Scientist: The target is a bacterial protein annotated as a peptide methionine sulfoxide reductase, possibly just one domain of it.

Its sequence is: MVDRVPEGWTVVAYEGRSYGLTRTTRVHGQSISISAEELGGDDLISANVYRTRKAEHLRPCEVSEAKVLAFLRGWTPA

The starting binder is an antibody Fv: VH: QVQLVQSGAEVKKPGASVKVSCKAFGYTFINDVIHWVRQAPGQGLEWVGWINPRSGRTNYAQKFQGRVTMTRDTSISTAYMELSRLRSDDTAVYYCARFLVKINALDIWGQGTMVTVSS VL: DIQMTQSPSSVSASVGDRVTIACRASESVSRLVNWYQQRPGKAPQLLIYAASNLQSGVPSRFSGSGSGTDFTLTINSLQPEDFATYYCQQVLMAPSTFGGGTKLEIK

A model of the two together, with the target as the first chain:
Amino acid sequence: MVDRVPEGWTVVAYEGRSYGLTRTTRVHGQSISISAEELGGDDLISANVYRTRKAEHLRPCEVSEAKVLAFLRGWTPA
Amino acid sequence: QVQLVQSGAEVKKPGASVKVSCKAFGYTFINDVIHWVRQAPGQGLEWVGWINPRSGRTNYAQKFQGRVTMTRDTSISTAYMELSRLRSDDTAVYYCARFLVKINALDIWGQGTMVTVSS
Amino acid sequence: DIQMTQSPSSVSASVGDRVTIACRASESVSRLVNWYQQRPGKAPQLLIYAASNLQSGVPSRFSGSGSGTDFTLTINSLQPEDFATYYCQQVLMAPSTFGGGTKLEIK
Repeated sequence: MVDRVPEGWTVVAYEGRSYGLTRTTRVHGQSISISAEELGGDDLISANVYRTRKAEHLRPCEVSEAKVLAFLRGWTPA
Repeated sequence: QVQLVQSGAEVKKPGASVKVSCKAFGYTFINDVIHWVRQAPGQGLEWVGWINPRSGRTNYAQKFQGRVTMTRDTSISTAYMELSRLRSDDTAVYYCARFLVKINALDIWGQGTMVTVSS
Repeated sequence: DIQMTQSPSSVSASVGDRVTIACRASESVSRLVNWYQQRPGKAPQLLIYAASNLQSGVPSRFSGSGSGTDFTLTINSLQPEDFATYYCQQVLMAPSTFGGGTKLEIK
């Protein structure tokens, strides 16, 4: 899910609106920050992803997990 | 009429800082992004960074990271770019430009601010 | 970073000629390439956005094409006012890099 998100800042589309999607990878890929900010609007999606040998652990930042997962599933290239 | 109006030319010594302002007219300032682009004399365009006026979030080109700060004051529809620890190769015209979100393009440019760094 | 390689760096042509300027991205930028015209002593002006869309007020002799990594700007029937430098820019990813420019001189 997170693997298709480009590192750094990218313009993407989601639900007919433009977002600046940011991925920052730390600690040899073990910690990933995801942030998506609606350009020209107020929507914000933010979460951290922690990777272990067994699983990825999603930690939303002041937004619901459902909202984060919907965005990660639904964004498309601009 | 939509326009961006920048502050006047600056002459600075190496090691100093400069802060350029960019005031927006004729559109809702927080609806679009502001990019900063510079051009050294006789050279091409170089992207410095952007600021989203709604959130205050920024993104800087790596070569300016640690020396550039972009801010804004939404109450007066003004963006700012501050560049510190100036050196002679920072001599350039600095432009602000509106990134119009609907078309993903720099459709309106400020007139440019010449910053000259000399000993 | 995505590098934008623009060619030629300069061209000299006559009024009425067709001129084509190329821009190549180091990786795919989809259609997110813009073209700008800069006349001497002036700020750049937007000509083409999203590879092929003509900005309002730009003469129809300008056109753009491309997707992915290869993009072109074409000027049909060159006019004296087209003497300027032209830049491509990718806007898919930060840093939003520009090509090196193409200086167009009218004979």

Where does it sit?

Colleague: Numbering each chain sequentially, the heavy chain covers target Glu37 and the loop from Leu39 to Asp42. The light chain meets Ala78 and the strand from Trp9 to Val11. All structures and outcomes here are computed, with each effect resting on a prediction of the interface rather than a measurement.

Scientist: What does heavy R54N do?

Colleague: Heavy Arg54, in CDR-H2, hydrogen-bonds to the backbone of target Gly40 and Gly41 and forms a salt bridge with Asp42. The mutant is predicted to bind more weakly. Its placement is uncertain, but asparagine is probably too short to span that loop, and it has no charge to offer the aspartate.

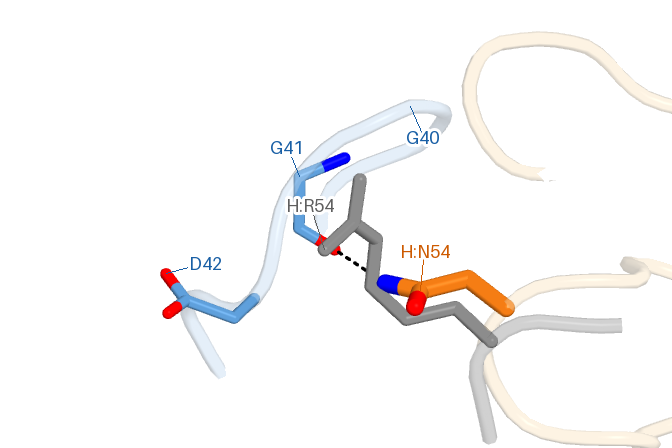
Heavy R54N beside target Gly40, Gly41 and Asp42, with the old side chain gray, the new one orange and target residues blue. Only one of the repeated predictions is pictured each time, with dashes for its possible hydrogen bonds; the text counts only contacts that most of the models share.

Scientist: And heavy V101M?

Colleague: Heavy Val101, in CDR-H3, rests against target Leu39. Computed binding goes down sharply, and no reliable arrangement emerges. Methionine is also hydrophobic, so the likely trouble is shape: a long, flexible chain replaces a compact, branched one.

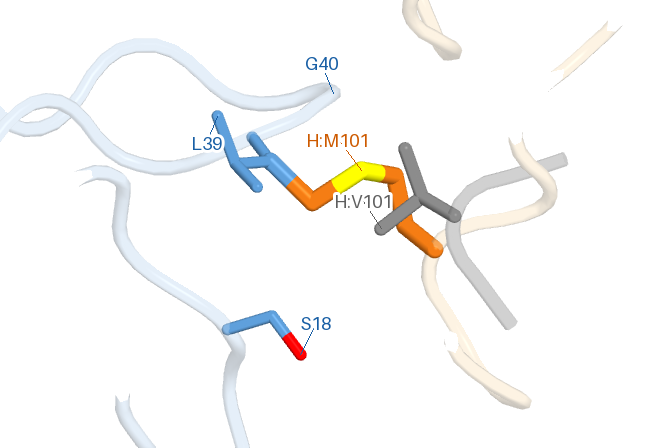
Heavy V101M with target Ser18, Leu39 and Gly40.

Scientist: What about asparagine there, heavy V101N?

Colleague: This replaces the same valine against target Leu39 with something of similar size. Predicted binding is greatly reduced. The new contacts are unclear, but a polar amide is presumably a poor partner for leucine. Together, the two mutants suggest that this position needs to be both compact and nonpolar.

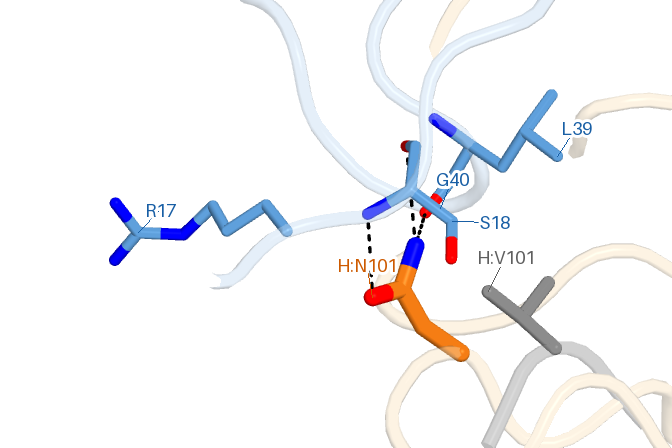
Heavy V101N with target Arg17, Ser18, Leu39 and Gly40.

Scientist: How does heavy R54N/R57A fare?

Colleague: Heavy Arg54 holds the target's glycine loop and Asp42, while heavy Arg57 lies against Glu37 in a salt bridge. This mutant is expected to be a much weaker binder than the start, with no dependable structure. It falls further than R54N alone, so Arg57 seems to contribute, at least when Arg54 is gone. Losing both positive charges may leave this acidic patch poorly matched.

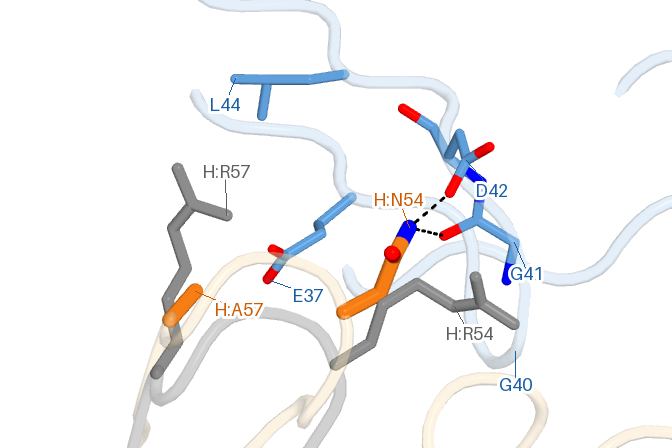
Heavy R54N/R57A with target Glu37, Gly40, Gly41, Asp42 and Leu44.

Scientist: What happens with heavy N104D?

Colleague: Heavy Asn104, in CDR-H3, only grazes target Val11. The edit is predicted to be severely damaging, and the complex cannot be placed with confidence. Aspartate has nearly the shape of asparagine, which points to charge: stripping water from a carboxylate beside a hydrophobic residue is probably costly.

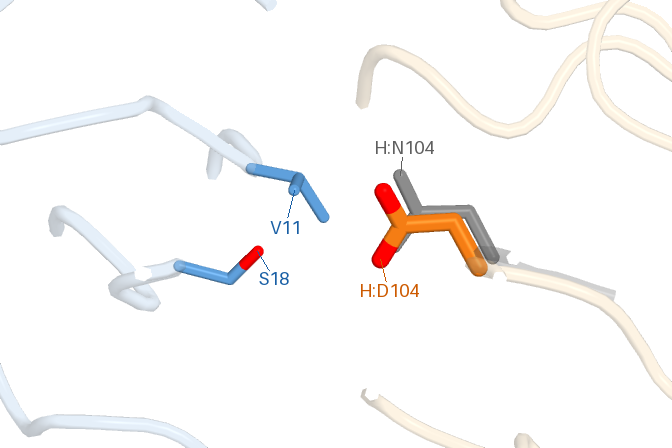
Heavy N104D with target Val11 and Ser18.

Scientist: And on the light chain, S30T?

Colleague: Light Ser30, in CDR-L1, hydrogen-bonds to the backbone of target Ala78. The mutant is predicted to bind more tightly and becomes the best design so far. Threonine makes the same bond, so the contacts don't explain the gain. Its branched side chain might subtly alter how the loop sits.

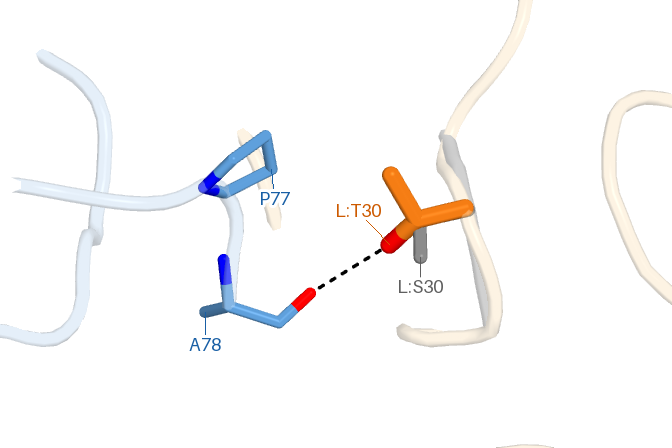
Light S30T with target Pro77 and Ala78.

Scientist: Building on that, what does light T30L/A94W do?

Colleague: Light Thr30 has that bond to target Ala78. Light Ala94, in CDR-L3, nestles against target Trp9, and their backbones share a hydrogen bond. Computed binding goes far down, leaving no trustworthy geometry. Leucine lacks the hydroxyl, and tryptophan could crowd the backbone pairing, but their effects cannot be separated here.

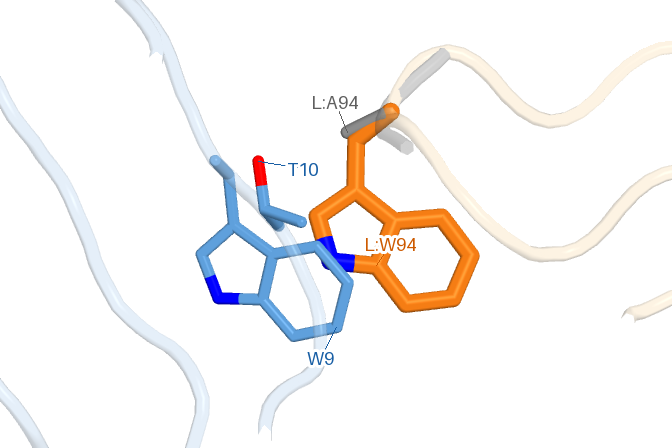
Light A94W, laid onto the earlier design's pose, with target Trp9 and Thr10.

Scientist: What about light T30D?

Colleague: Again the starting point is threonine bonded to the target's Ala78 backbone. This mutant is predicted to bind much more weakly, and its contacts are unresolved. Aspartate cannot donate a side-chain hydrogen bond, and its negative charge may be unwelcome near the backbone oxygens where the target chain ends.

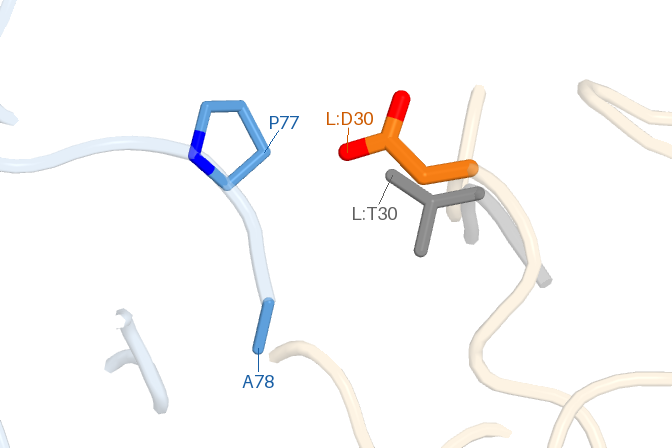
Light T30D with target Pro77 and Ala78.

Scientist: How does heavy V33L/R57K compare?

Colleague: Heavy Val33, in CDR-H1, brushes target Leu39. Heavy Arg57 has its salt bridge and close contact with Glu37, and in this design also hydrogen-bonds to target Ser35. Predicted binding is improved, and both edits join the best design so far. Yet Leu33 still only brushes Leu39, and Lys57 makes just glancing contact with Ser35 and Glu37. The contacts don't account for the gain, and neither edit can take the credit alone. That salt bridge appears dispensable here, though lysine does keep a positive charge nearby.

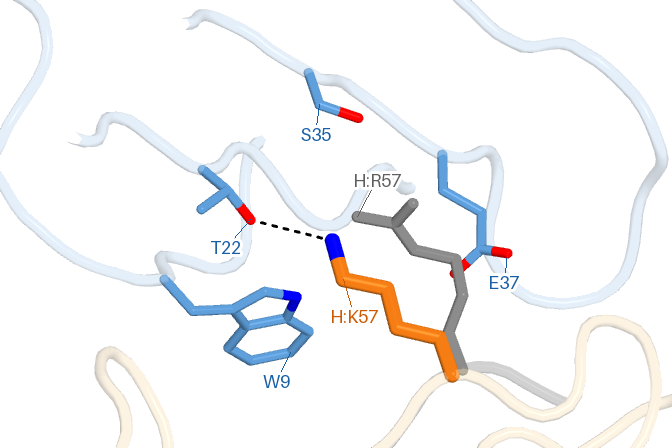
Heavy R57K with target Trp9, Thr22, Ser35 and Glu37.

Scientist: What of heavy L33N/light V91I?

Colleague: Both positions make marginal contact, heavy Leu33 with target Leu39 and light Val91, in CDR-L3, with target Val11. The pair is predicted to be highly damaging, with no settled binding mode. Asparagine may be too polar beside Leu39, or isoleucine too large for its space; either or both could be responsible.

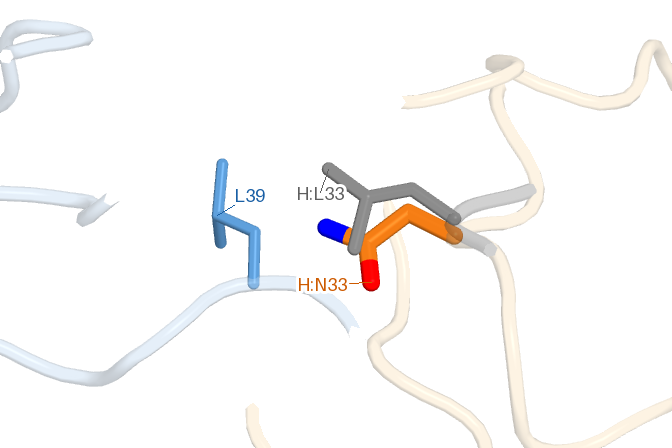
Heavy L33N, laid onto the earlier design's pose, with target Leu39.

Scientist: And light T30M?

Colleague: This removes the threonine hydroxyl facing the backbone of target Ala78. Computed binding goes down. Methionine leans on target Pro77 instead, and the hydrogen bond is gone. That nonpolar contact apparently doesn't compensate, perhaps because a long side chain fits this edge less well than a small one.

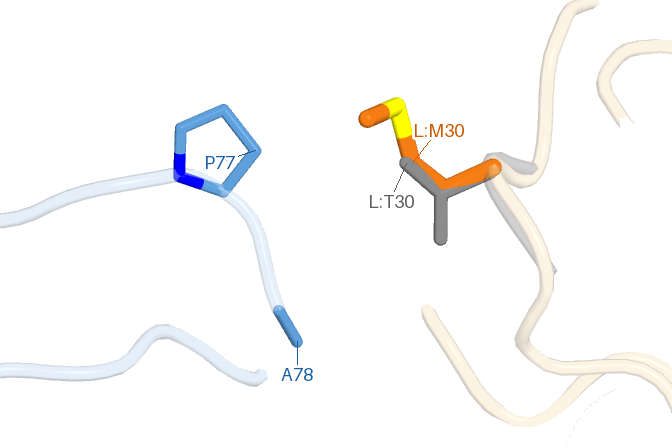
Light T30M with target Pro77 and Ala78.

Scientist: What does an aromatic ring do, as in heavy R54W?

Colleague: Heavy Arg54 still bonds to the target's Gly40 and Gly41 backbone and pairs with Asp42. The mutant is expected to be a far weaker binder. Tryptophan lies against Asp42, but the salt bridge and backbone bonds disappear. With asparagine also unfavorable, the loop seems to need arginine's combination of reach, charge and hydrogen-bond donors.

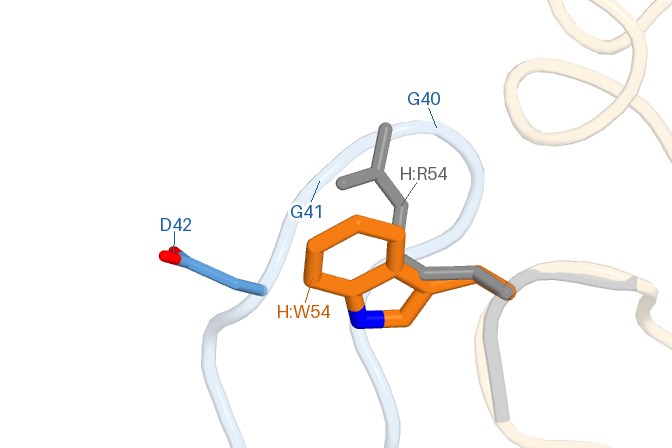
Heavy R54W with target Gly40, Gly41 and Asp42.

Scientist: How about heavy L33V/S55R?

Colleague: Heavy Leu33 skims target Leu39, and heavy Ser55, in CDR-H2, hydrogen-bonds to Glu37. Predicted binding is essentially unchanged, so neither edit is kept. Val33 has no consistent target contact. Arg55 forms a salt bridge with target Glu37, presses against it and Leu44, and hydrogen-bonds to the Asp42 backbone. The edits might offset each other, or the cost of ordering and desolvating arginine might cancel its added contacts.

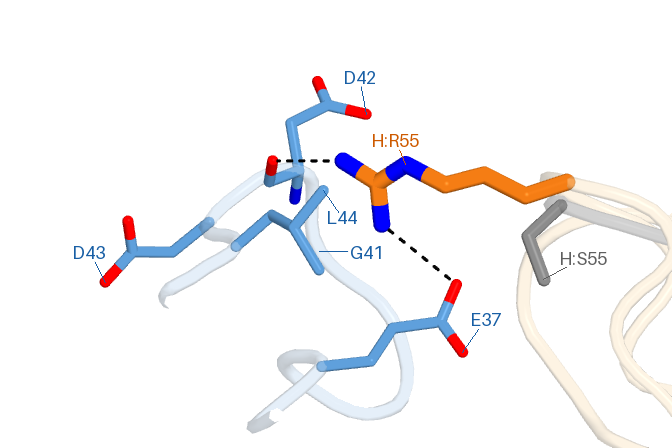
Heavy S55R with target Glu37, Gly41, Asp42, Asp43 and Leu44.

Scientist: What happens with heavy N104L?

Colleague: Heavy Asn104 has only its faint contact with target Val11. The mutant is predicted to bind more tightly, making it the best design so far. Leucine now sits snugly against Val11. Burying two nonpolar side chains together is the likely benefit, which also fits the large predicted loss with aspartate here.

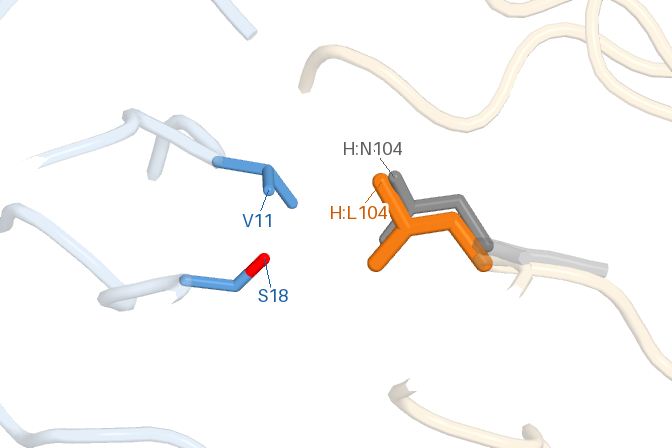
Heavy N104L with target Val11 and Ser18.

Scientist: And light T30G?

Colleague: Light Thr30 retains its hydrogen bond to target Ala78 in this design. The edit is predicted to be tolerated, with about the same binding, and threonine stays. Glycine makes no lasting target contact, so the bond seems unnecessary, at least in this background. The losses with aspartate and methionine may therefore owe more to charge and bulk than to the missing hydroxyl.

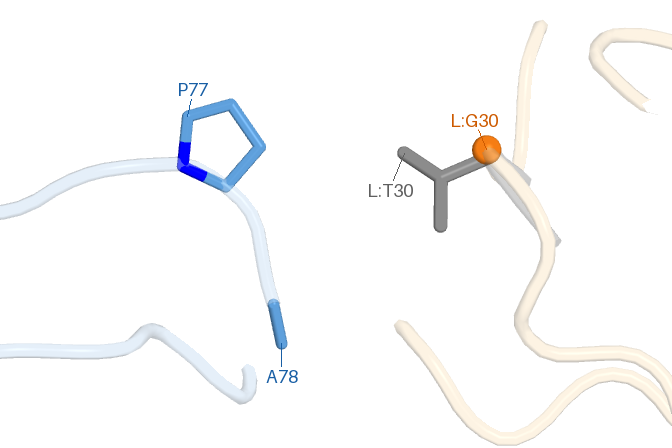
Light T30G with target Pro77 and Ala78.

Scientist: What does light L32M do?

Colleague: Light Leu32, in CDR-L1, rests on target Ala78. Computed binding stays about level, so leucine is retained. Methionine reaches both Ala78 and Val11 on the target, but its greater flexibility may offset the extra contact.

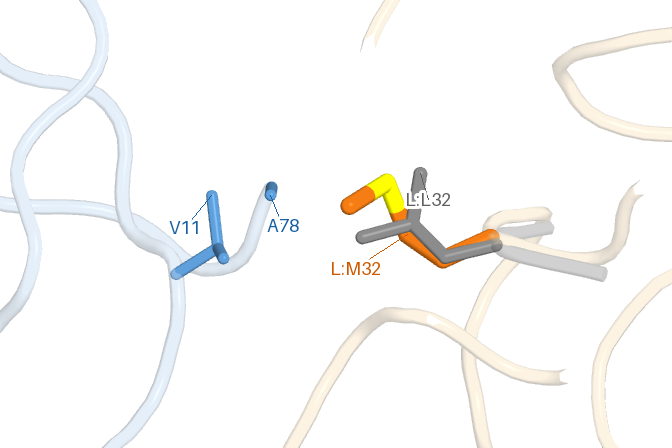
Light L32M with target Val11 and Ala78.

Scientist: And heavy N31S?

Colleague: Heavy Asn31, in CDR-H1, just reaches target Gly40. Predicted binding is more or less unchanged, and the edit is not carried forward. Serine makes the same slight contact, suggesting that either small polar residue suits this peripheral spot.

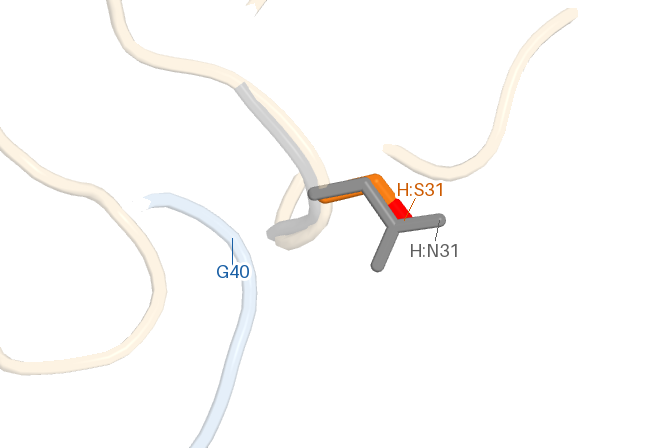
Heavy N31S with target Gly40.

Scientist: Which design is best overall?

Colleague: The one with light S30T and heavy V33L/R57K/N104L. It is predicted to bind far more tightly than the start, and its interface is modelled with confidence.

Its sequence is: VH: QVQLVQSGAEVKKPGASVKVSCKAFGYTFINDLIHWVRQAPGQGLEWVGWINPRSGKTNYAQKFQGRVTMTRDTSISTAYMELSRLRSDDTAVYYCARFLVKILALDIWGQGTMVTVSS VL: DIQMTQSPSSVSASVGDRVTIACRASESVTRLVNWYQQRPGKAPQLLIYAASNLQSGVPSRFSGSGSGTDFTLTINSLQPEDFATYYCQQVLMAPSTFGGGTKLEIK

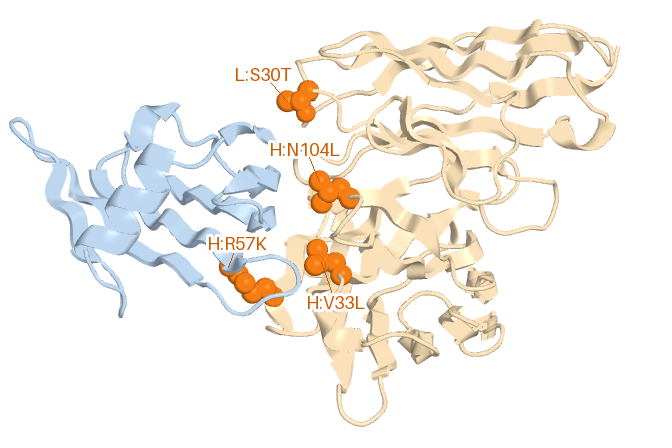
The whole final complex, with the target pale blue, the binder pale orange and side chains that differ from the start as orange spheres.

Scientist: So what does this target want from a binder?

Colleague: At the acidic patch, the predictions favor arginine at heavy 54, reaching target Asp42 and the Gly40 and Gly41 backbone. Heavy Asn52 and Ser55 supply hydrogen bonds to target Glu37. Lysine at heavy 57 and leucine at heavy 33 are favored as a pair.

The hydrophobic spots favor nonpolar partners that fit: compact valine at heavy 101 against target Leu39, and leucine at heavy 104 against Val11. Along the target strand, light Leu92 and Ala94 make backbone hydrogen bonds to Val11 and Trp9, light Leu92 and Met93 cover Thr10, and heavy Trp50 meets Trp9, though no single edit tests these. Near target Ala78, light 30 does best with threonine or glycine, and light 32 accepts leucine or methionine.

The predictions argue against aspartate at heavy 104 or light 30, methionine at heavy 101 or light 30, a polar amide at heavy 101, and giving up heavy Arg54. They also show that added contacts alone need not raise computed binding.